User: The target is a DUF1569 domain-containing protein from Bacteroidota.

Target sequence: MSSIFNDQDKNELLRRIEKVAPSNPAVWGKMNVNQMLSHCSEGLKMTTGALTPRRVLFPINVLGRLLKNKVLGAGEFRRNSPTAPELTITDTRDFEQEKGRLIAAVNELYAKGEAGIKEEIHPFFGKMTQKEWGILNYKHLDHHLRQFGV

Starting binder: MPLSDAELLERLRAVLKVTLRMNDPDQIHIAKQMAAFILYGPTDDDEDAEERVERLVEEVARE

Predicted complex (target, then binder):
Amino acid sequence: MSSIFNDQDKNELLRRIEKVAPSNPAVWGKMNVNQMLSHCSEGLKMTTGALTPRRVLFPINVLGRLLKNKVLGAGEFRRNSPTAPELTITDTRDFEQEKGRLIAAVNELYAKGEAGIKEEIHPFFGKMTQKEWGILNYKHLDHHLRQFGV
Amino acid sequence: MPLSDAELLERLRAVLKVTLRMNDPDQIHIAKQMAAFILYGPTDDDEDAEERVERLVEEVARE
């Protein structure tokens, strides 16, 4: 399984982020490229605990646990993946600023390392291991990069 | 043991029935997105998956 904590996988993601341009159209979904870059940066903050979205309430958490196995298993994220409201970006964003923020966030998370992750609970999936956070962050970035053709 | 498609749908419908009574638009929206992911997967058109989920929600609301 690919992980953002693996050097080759992290570098692959960074190379793909570098290819993102202001004019890239979304292959699916409603975000523009600037919103996607911001959304991905906010997603990485969940892993460090810098962003703590509200957990889903019963009975939705039952679905969240079932979904975790599908999301973290082999294969790609599905196009229509659930998004926490705190990660939904609706305002205008500066492309170069958001691209730089995402690159910095990836490098910062990588430098913290798998063993440095203290967050134990995902707002949708519940209990998470450090390894599972690494897999999730890779798959989340991969999904949105594909969404924009990179 | 993985759930069959029918078992998964049954659980999803039960969850939606309770969830639609919540006074919490964000929780309801998340549940709909989870439903779309679980039931329909990648499609050529994200609006088609959303439309199918809205039809399911209408069915559940009438039960």
């Amino acid at each position: 399984m690919s992980s953002i904590f693996n050097d080759q996988d992290k570098n692959e993601l960074l190379r793909r982020i570098e290819k993102v341009a202001p004019s890239n159209p979304a292959v699916w979904g409603k975000m523009n490229v600037n919103q996607m870059l911001s959304h991905c940066s906010e997603g990485l903050k969940m892993t460090t605990g810098a962003l703590t979205p509200r957990r889903v309430l019963f009975p939705i958490n039952v679905l969240g646990r079932l979904l975790k196995n599908k999301v973290l298993g082999a294969g790609e994220f599905r196009r229509n993946s659930p998004t926490a409201p705190e990660l939904t970006i609706t305002d205008t964003r500066d492309f170069e600023q958001e691209k730089g923020r995402l690159i910095a966030a990836v490098n910062e998370l990588y430098a913290k390392g798998e063993a440095g992750i203290k967050e134990e609970i995902h707002p949708f999936f519940g209990k998470m291991t450090q390894k599972e956070w690494g897999i999730l962050n890779y798959k989340h970035l991969d999904h949105h990069l594909r969404q924009f053709g990179v | 043991m993985p759930l069959s498609d029918a078992e998964l749908l049954e659980r999803l419908r039960a969850v939606l029935k309770v969830t639609l009574r919540m006074n919490d638009p964000d929780q309801i929206h998340i549940a709909k997105q989870m439903a779309a992911f679980i039931l329909y997967g990648p499609t050529d058109d994200d609006e088609d998956a959303e439309e199918r989920v809205e039809r399911l929600v209408e069915e559940v609301a009438r039960e």

Expert: All structures and outcomes here come from computer predictions, with nothing measured in an experiment.

User: The first mutant puts glycine in place of the binder's Asn23, alanine in place of Gln27 and methionine in place of Phe37. What's that likely to do to binding?

Expert: Likely diminish it, so the starting design stays. On the second helix, Gln27 lies against the target's Val56, Leu57 and Ile60 and hydrogen-bonds to the Leu57 backbone, whereas alanine only grazes Ile60. Met37 keeps the phenylalanine's partners and adds the target's Pro82, and loop position 23 has no lasting contact either way. Losing the glutamine is a plausible cause, but this mutant cannot separate the substitutions.

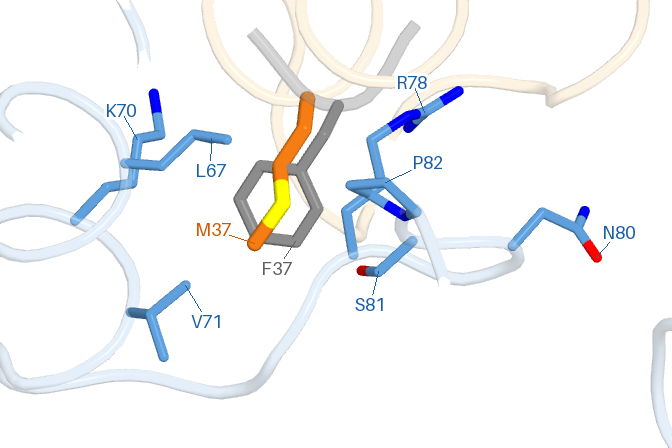
Methionine in place of Phe37 near the target's Leu67, Val71, Arg78 and Pro82, with the old side chain gray, the new one orange and target residues blue. Dashes in these pictures mark polar contacts in a single prediction; a bond that most other predictions lack is treated as absent in the text.

User: Does lysine in place of the binder's Gln27 compromise recognition of the target?

Expert: Yes, recognition is predicted to suffer, and the mutant is dropped. It cannot be placed reliably on the target, so its contacts are unknown. Lysine may be a poor substitute for a neutral amide that both bonds to the target's backbone and sits among hydrophobic side chains.

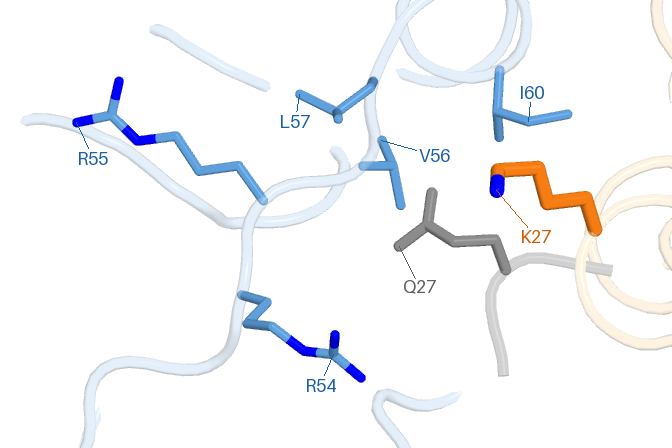
Lysine in place of Gln27, with the target's Arg54, Val56, Leu57 and Ile60.

User: How would you describe the impact of valine in place of the binder's Ile38 on binding?

Expert: Negative, most likely, so isoleucine stays. Ile38, late in the second helix, rests on the target's Leu63, while the valine mutant has no dependable bound arrangement. Valine is one carbon shorter, which suggests that reach matters on this hydrophobic surface.

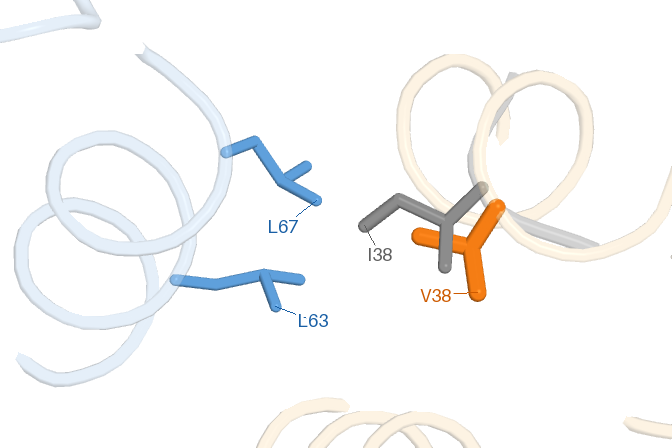
Valine in place of Ile38, with the target's Leu63 and Leu67.

User: What's aspartate in place of the binder's Glu50 likely to do to binding?

Expert: Likely enhance it, making this the best design so far. Glu50, on the third helix, only brushes the target's Asn80. Aspartate hydrogen-bonds to it and forms a salt bridge with the target's Arg78. Elsewhere, the binder's Gln27, Ile38 and Asp46 pick up the target's Arg54, Leu66 and Arg78 respectively, while Ile30 loses Pro85. The benefit may come from this broader resettling rather than any one bond.

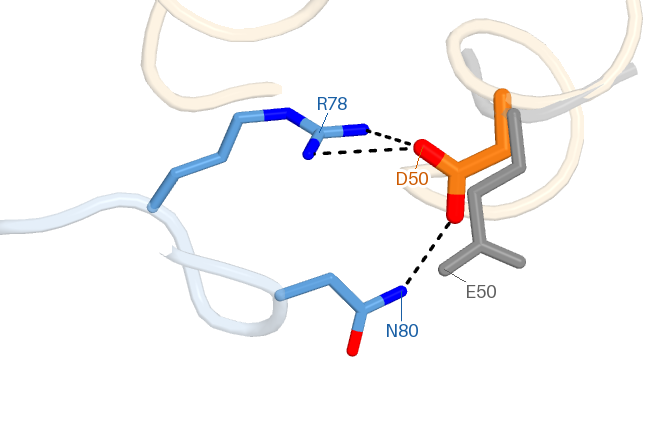
Aspartate in place of Glu50 by the target's Arg78 and Asn80, with the old binder laid onto the new pose.

User: Does isoleucine in place of the binder's Arg11 compromise recognition?

Expert: No, predicted recognition improves, and the substitution is carried forward. Arg11, on the first helix, leans on the target's Val62, while isoleucine lightly touches Val62 and Leu66. The binder's Met34 also gains the target's Val56, and Asp46 loses a bond to the Asn80 backbone. These contacts hardly explain the gain, though an uncharged side chain may better suit such nonpolar neighbors.

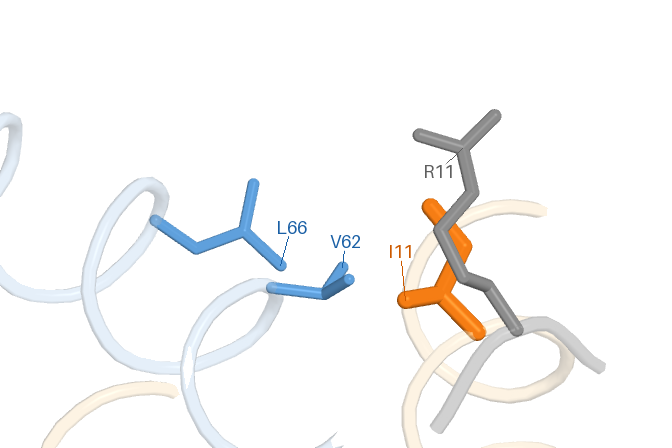
Isoleucine in place of Arg11, with the target's Val62 and Leu66.

User: How would you describe the combined impact of proline in place of the binder's Leu3, valine in place of Leu12 and glutamine in place of Tyr40?

Expert: Positive for binding, most likely, and all three join the best design so far. Near the chain's start, Pro3 gives up a faint touch on the target's Leu66, which the binder's Leu8 now meets. On the first helix, Val12 makes lighter contact with the target's Leu63 than leucine does. In the loop after the second helix, Gln40 still lies against the target's Arg78 and now hydrogen-bonds to it, while Tyr40's backbone-mediated bond with Lys70 disappears. An amide suits arginine, but no single substitution can take the credit.

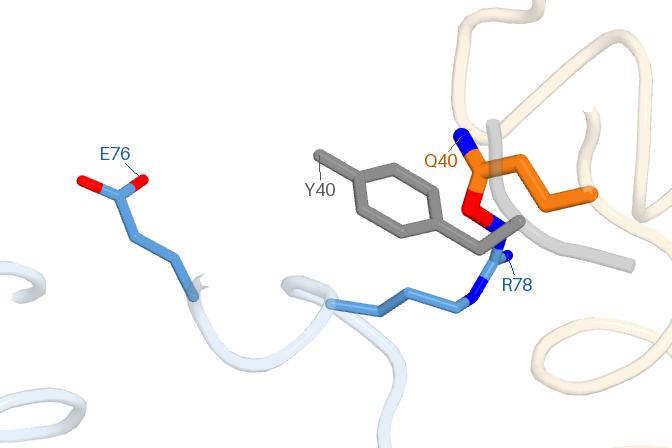
Glutamine in place of Tyr40, with the target's Glu76 and Arg78.

User: What's isoleucine in place of the binder's Val18 likely to do to binding?

Expert: Likely nothing, so valine remains. Either side chain reaches from the first helix to the target's Pro59, and the extra carbon finds no new partner.

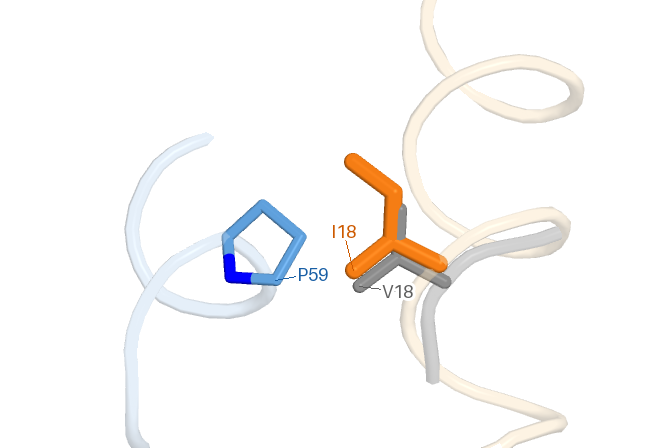
Isoleucine in place of Val18, with the target's Pro59.

User: Is recognition compromised by leucine in place of the binder's Asp26, together with tryptophan in place of both Gln27 and Ala31?

Expert: Yes, severely, according to the prediction, and none is kept. In the best design so far, these second-helix residues meet the target at Pro85, around Leu57 and at Ile60 respectively. The mutant yields no trustworthy complex. Two bulky rings a helical turn apart could crowd Ile60 and would remove the glutamine's amide, but the blame cannot be apportioned.

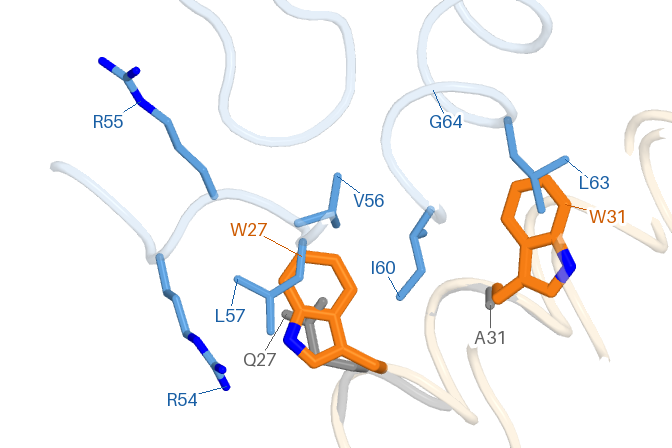
Tryptophan in place of Gln27 and Ala31 near the target's Val56, Leu57, Ile60 and Leu63, with the mutant laid onto the earlier design's pose.

User: How would you describe the impact of histidine in place of the binder's Ile30?

Expert: Negative for binding, most likely, so Ile30 stays. From the second helix, isoleucine contacts the target's Phe124. Histidine keeps that and adds Val56 and Pro85, although the binder's Met34 loses the target's Pro82. A polar ring may fit this hydrophobic cluster less well despite touching more of it.

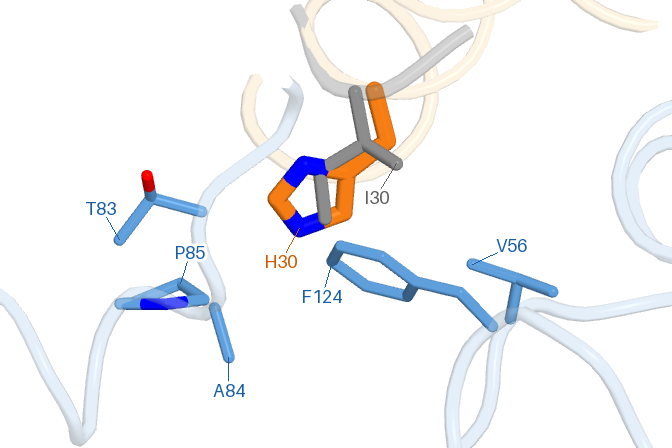
Histidine in place of Ile30, with the target's Val56, Pro85 and Phe124.

User: Take tryptophan in place of the binder's Val15, tyrosine in place of Gln33 and methionine in place of Asp46. What are they likely to do to binding?

Expert: Likely diminish it greatly, and the mutant is set aside. Val15, on the first helix, nestles against the target's Pro59, Val62 and Leu63. Gln33, on the second, touches Pro82 and bonds to the Thr83 backbone. Asp46, on the third, pairs with Arg78 and bonds to the Arg79 backbone. How the mutant would dock is unresolved, so crowding, lost polar bonds or both could be responsible.

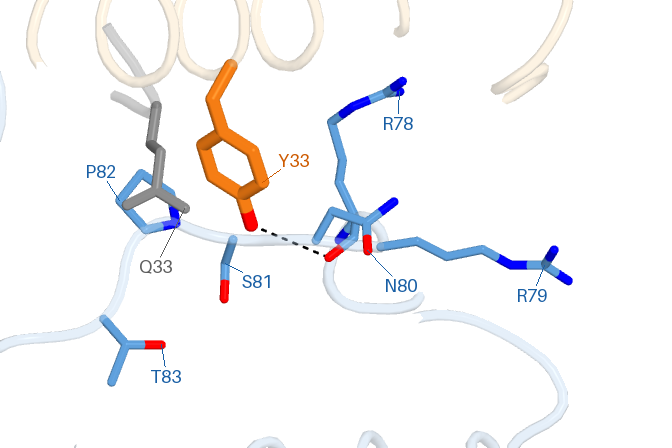
Tyrosine in place of Gln33, with the target's loop from Arg78 to Thr83.

User: Does threonine in place of the binder's Val12 compromise recognition?

Expert: No, recognition is expected to be unaffected, and valine is retained. Threonine sits more firmly against the target's Leu63, which valine only skims. Their similar size and branched shape probably make them interchangeable here.

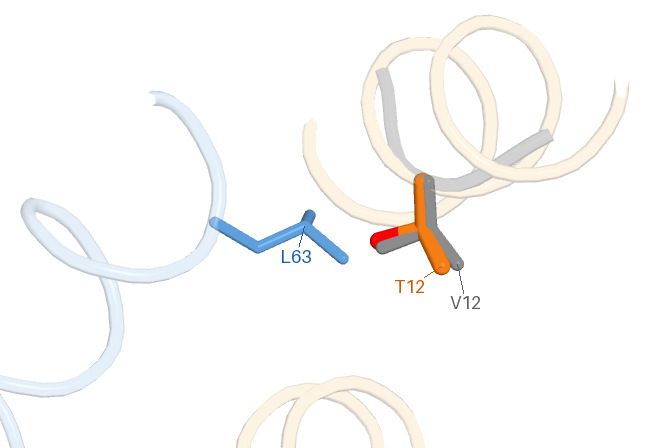
Threonine in place of Val12, with the target's Leu63.

User: How would you describe the impact of asparagine in place of the binder's Ala31?

Expert: Negative for binding, most likely, so alanine stays. Ala31 faces the target's Ile60, and asparagine reaches Leu63 too. The binder's Ile30, Ile38 and Gln40 gain contacts, but Asp26 loses the target's Pro85 and Gln27 loses Arg54 and Val56. The larger side chain may nudge the second helix out of its preferred position.

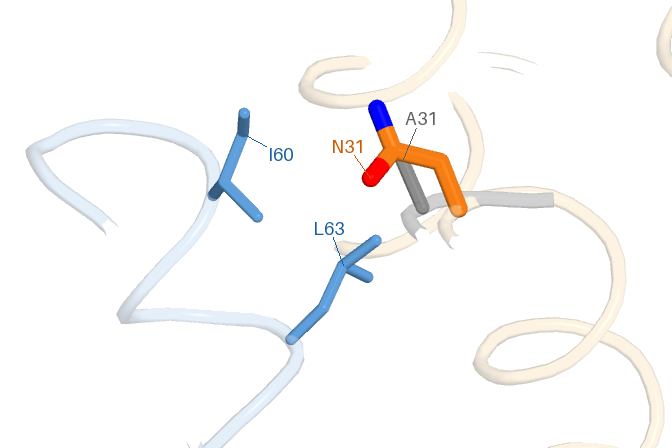
Asparagine in place of Ala31, with the target's Ile60 and Leu63.

User: What's phenylalanine in place of that same Ala31 likely to do to binding?

Expert: Likely diminish it, and it is discarded too. The ring also extends beyond the target's Ile60 to Leu63. The binder's Phe37 gains the target's Pro82 and Ile38 gains Leu67, but Met34 loses Gly64 and Phe124. Since polar and nonpolar replacements both fare worse, size seems the likelier problem.

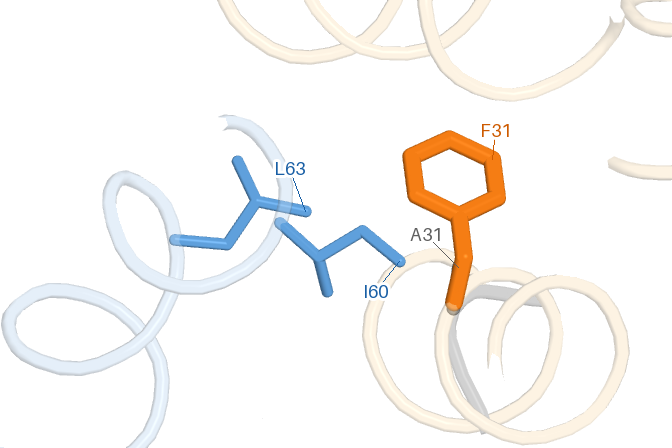
Phenylalanine in place of Ala31, with the target's Ile60 and Leu63.

User: Does methionine in place of the binder's Phe37, now by itself, compromise recognition?

Expert: No, predicted recognition is about the same, and phenylalanine is kept. Methionine still packs against the target's Leu67, Val71 and Arg78, loses Phe77 and Ser81, and meets Lys70 through a backbone hydrogen bond, while the binder's Ile38 loses its own bond there. A long hydrophobic side chain appears sufficient. That points toward the loss of Gln27 in the first mutant, although the surrounding design differs.

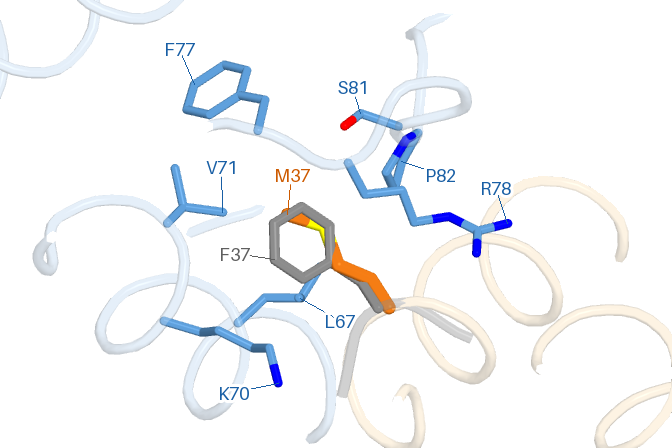
Methionine in place of Phe37, with the target's Leu67, Lys70, Val71, Phe77 and Arg78.

User: How would you describe the impact of alanine in place of the binder's Asp26 on binding?

Expert: Negligible, most likely, and aspartate remains. Alanine gives up the contact with the target's Pro85, which suggests that this touch at the start of the second helix contributes little.

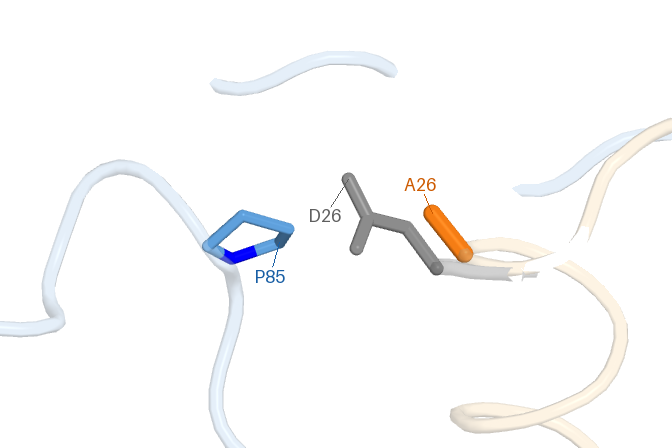
Alanine in place of Asp26, with the target's Pro85.

User: What's histidine in place of the binder's Asp50 likely to do to binding?

Expert: Likely nothing, so Asp50 stays. Histidine has no consistent target contact, and both the salt bridge and the binder's Gln40 contacts with the target's Arg78 vanish, as does Ile38's bond to Lys70. New contacts from the binder's Gln27 to the target's Arg55 backbone, and from Phe37 to Arg78 and Pro82, may compensate. The salt bridge thus looks dispensable and may not explain aspartate's advantage over glutamate.

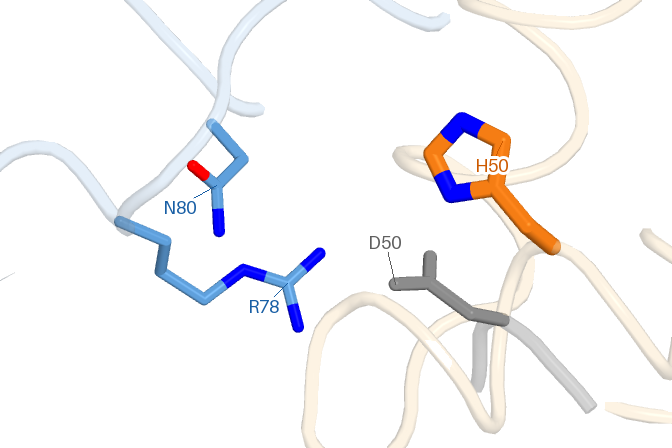
Histidine in place of Asp50, with the target's Arg78 and Asn80.

User: Which design is best overall?

Expert: The one carrying Pro3, Ile11, Val12, Gln40 and Asp50. It is predicted to bind far better than the starting design, with a confidently modelled interface.

Final binder: MPPSDAELLEIVRAVLKVTLRMNDPDQIHIAKQMAAFILQGPTDDDEDADERVERLVEEVARE

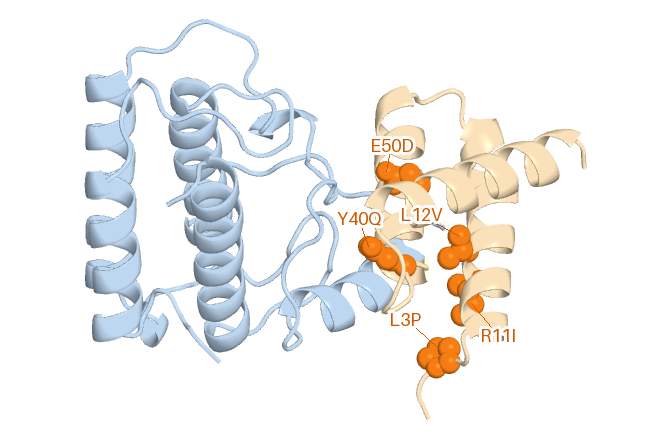
The whole final complex, with the target pale blue, the binder pale orange and side chains that differ from the start as orange spheres.

User: What does this target want from a binder?

Expert: The predictions favor closely fitted hydrophobic side chains along the target's Pro59, Ile60, Val62, Leu63, Leu66 and Leu67. The binder's first helix supplies Leu8, Ile11, Val15 and Val18, with isoleucine preferred to arginine at 11. The second helix carries the core: Gln27 bonding to the target's Leu57 backbone, nonpolar Ile30 against Phe124, small Ala31 against Ile60, Met34 spanning the middle, phenylalanine or methionine at 37, and Ile38 reaching Leu63.

At the polar edge, the binder's Asp24 pairs with the target's Arg54, and Gln40, Asp46 and Asp50 surround Arg78, though not every bond there appears necessary. Binder positions 12, 18 and 26 tolerate the modest changes tried.

The predictions argue against replacing the binder's Gln27, enlarging Ala31, shortening Ile38 or putting histidine at 30. Both mutants that add several large side chains at once fare much worse, so fit appears to matter more than added bulk.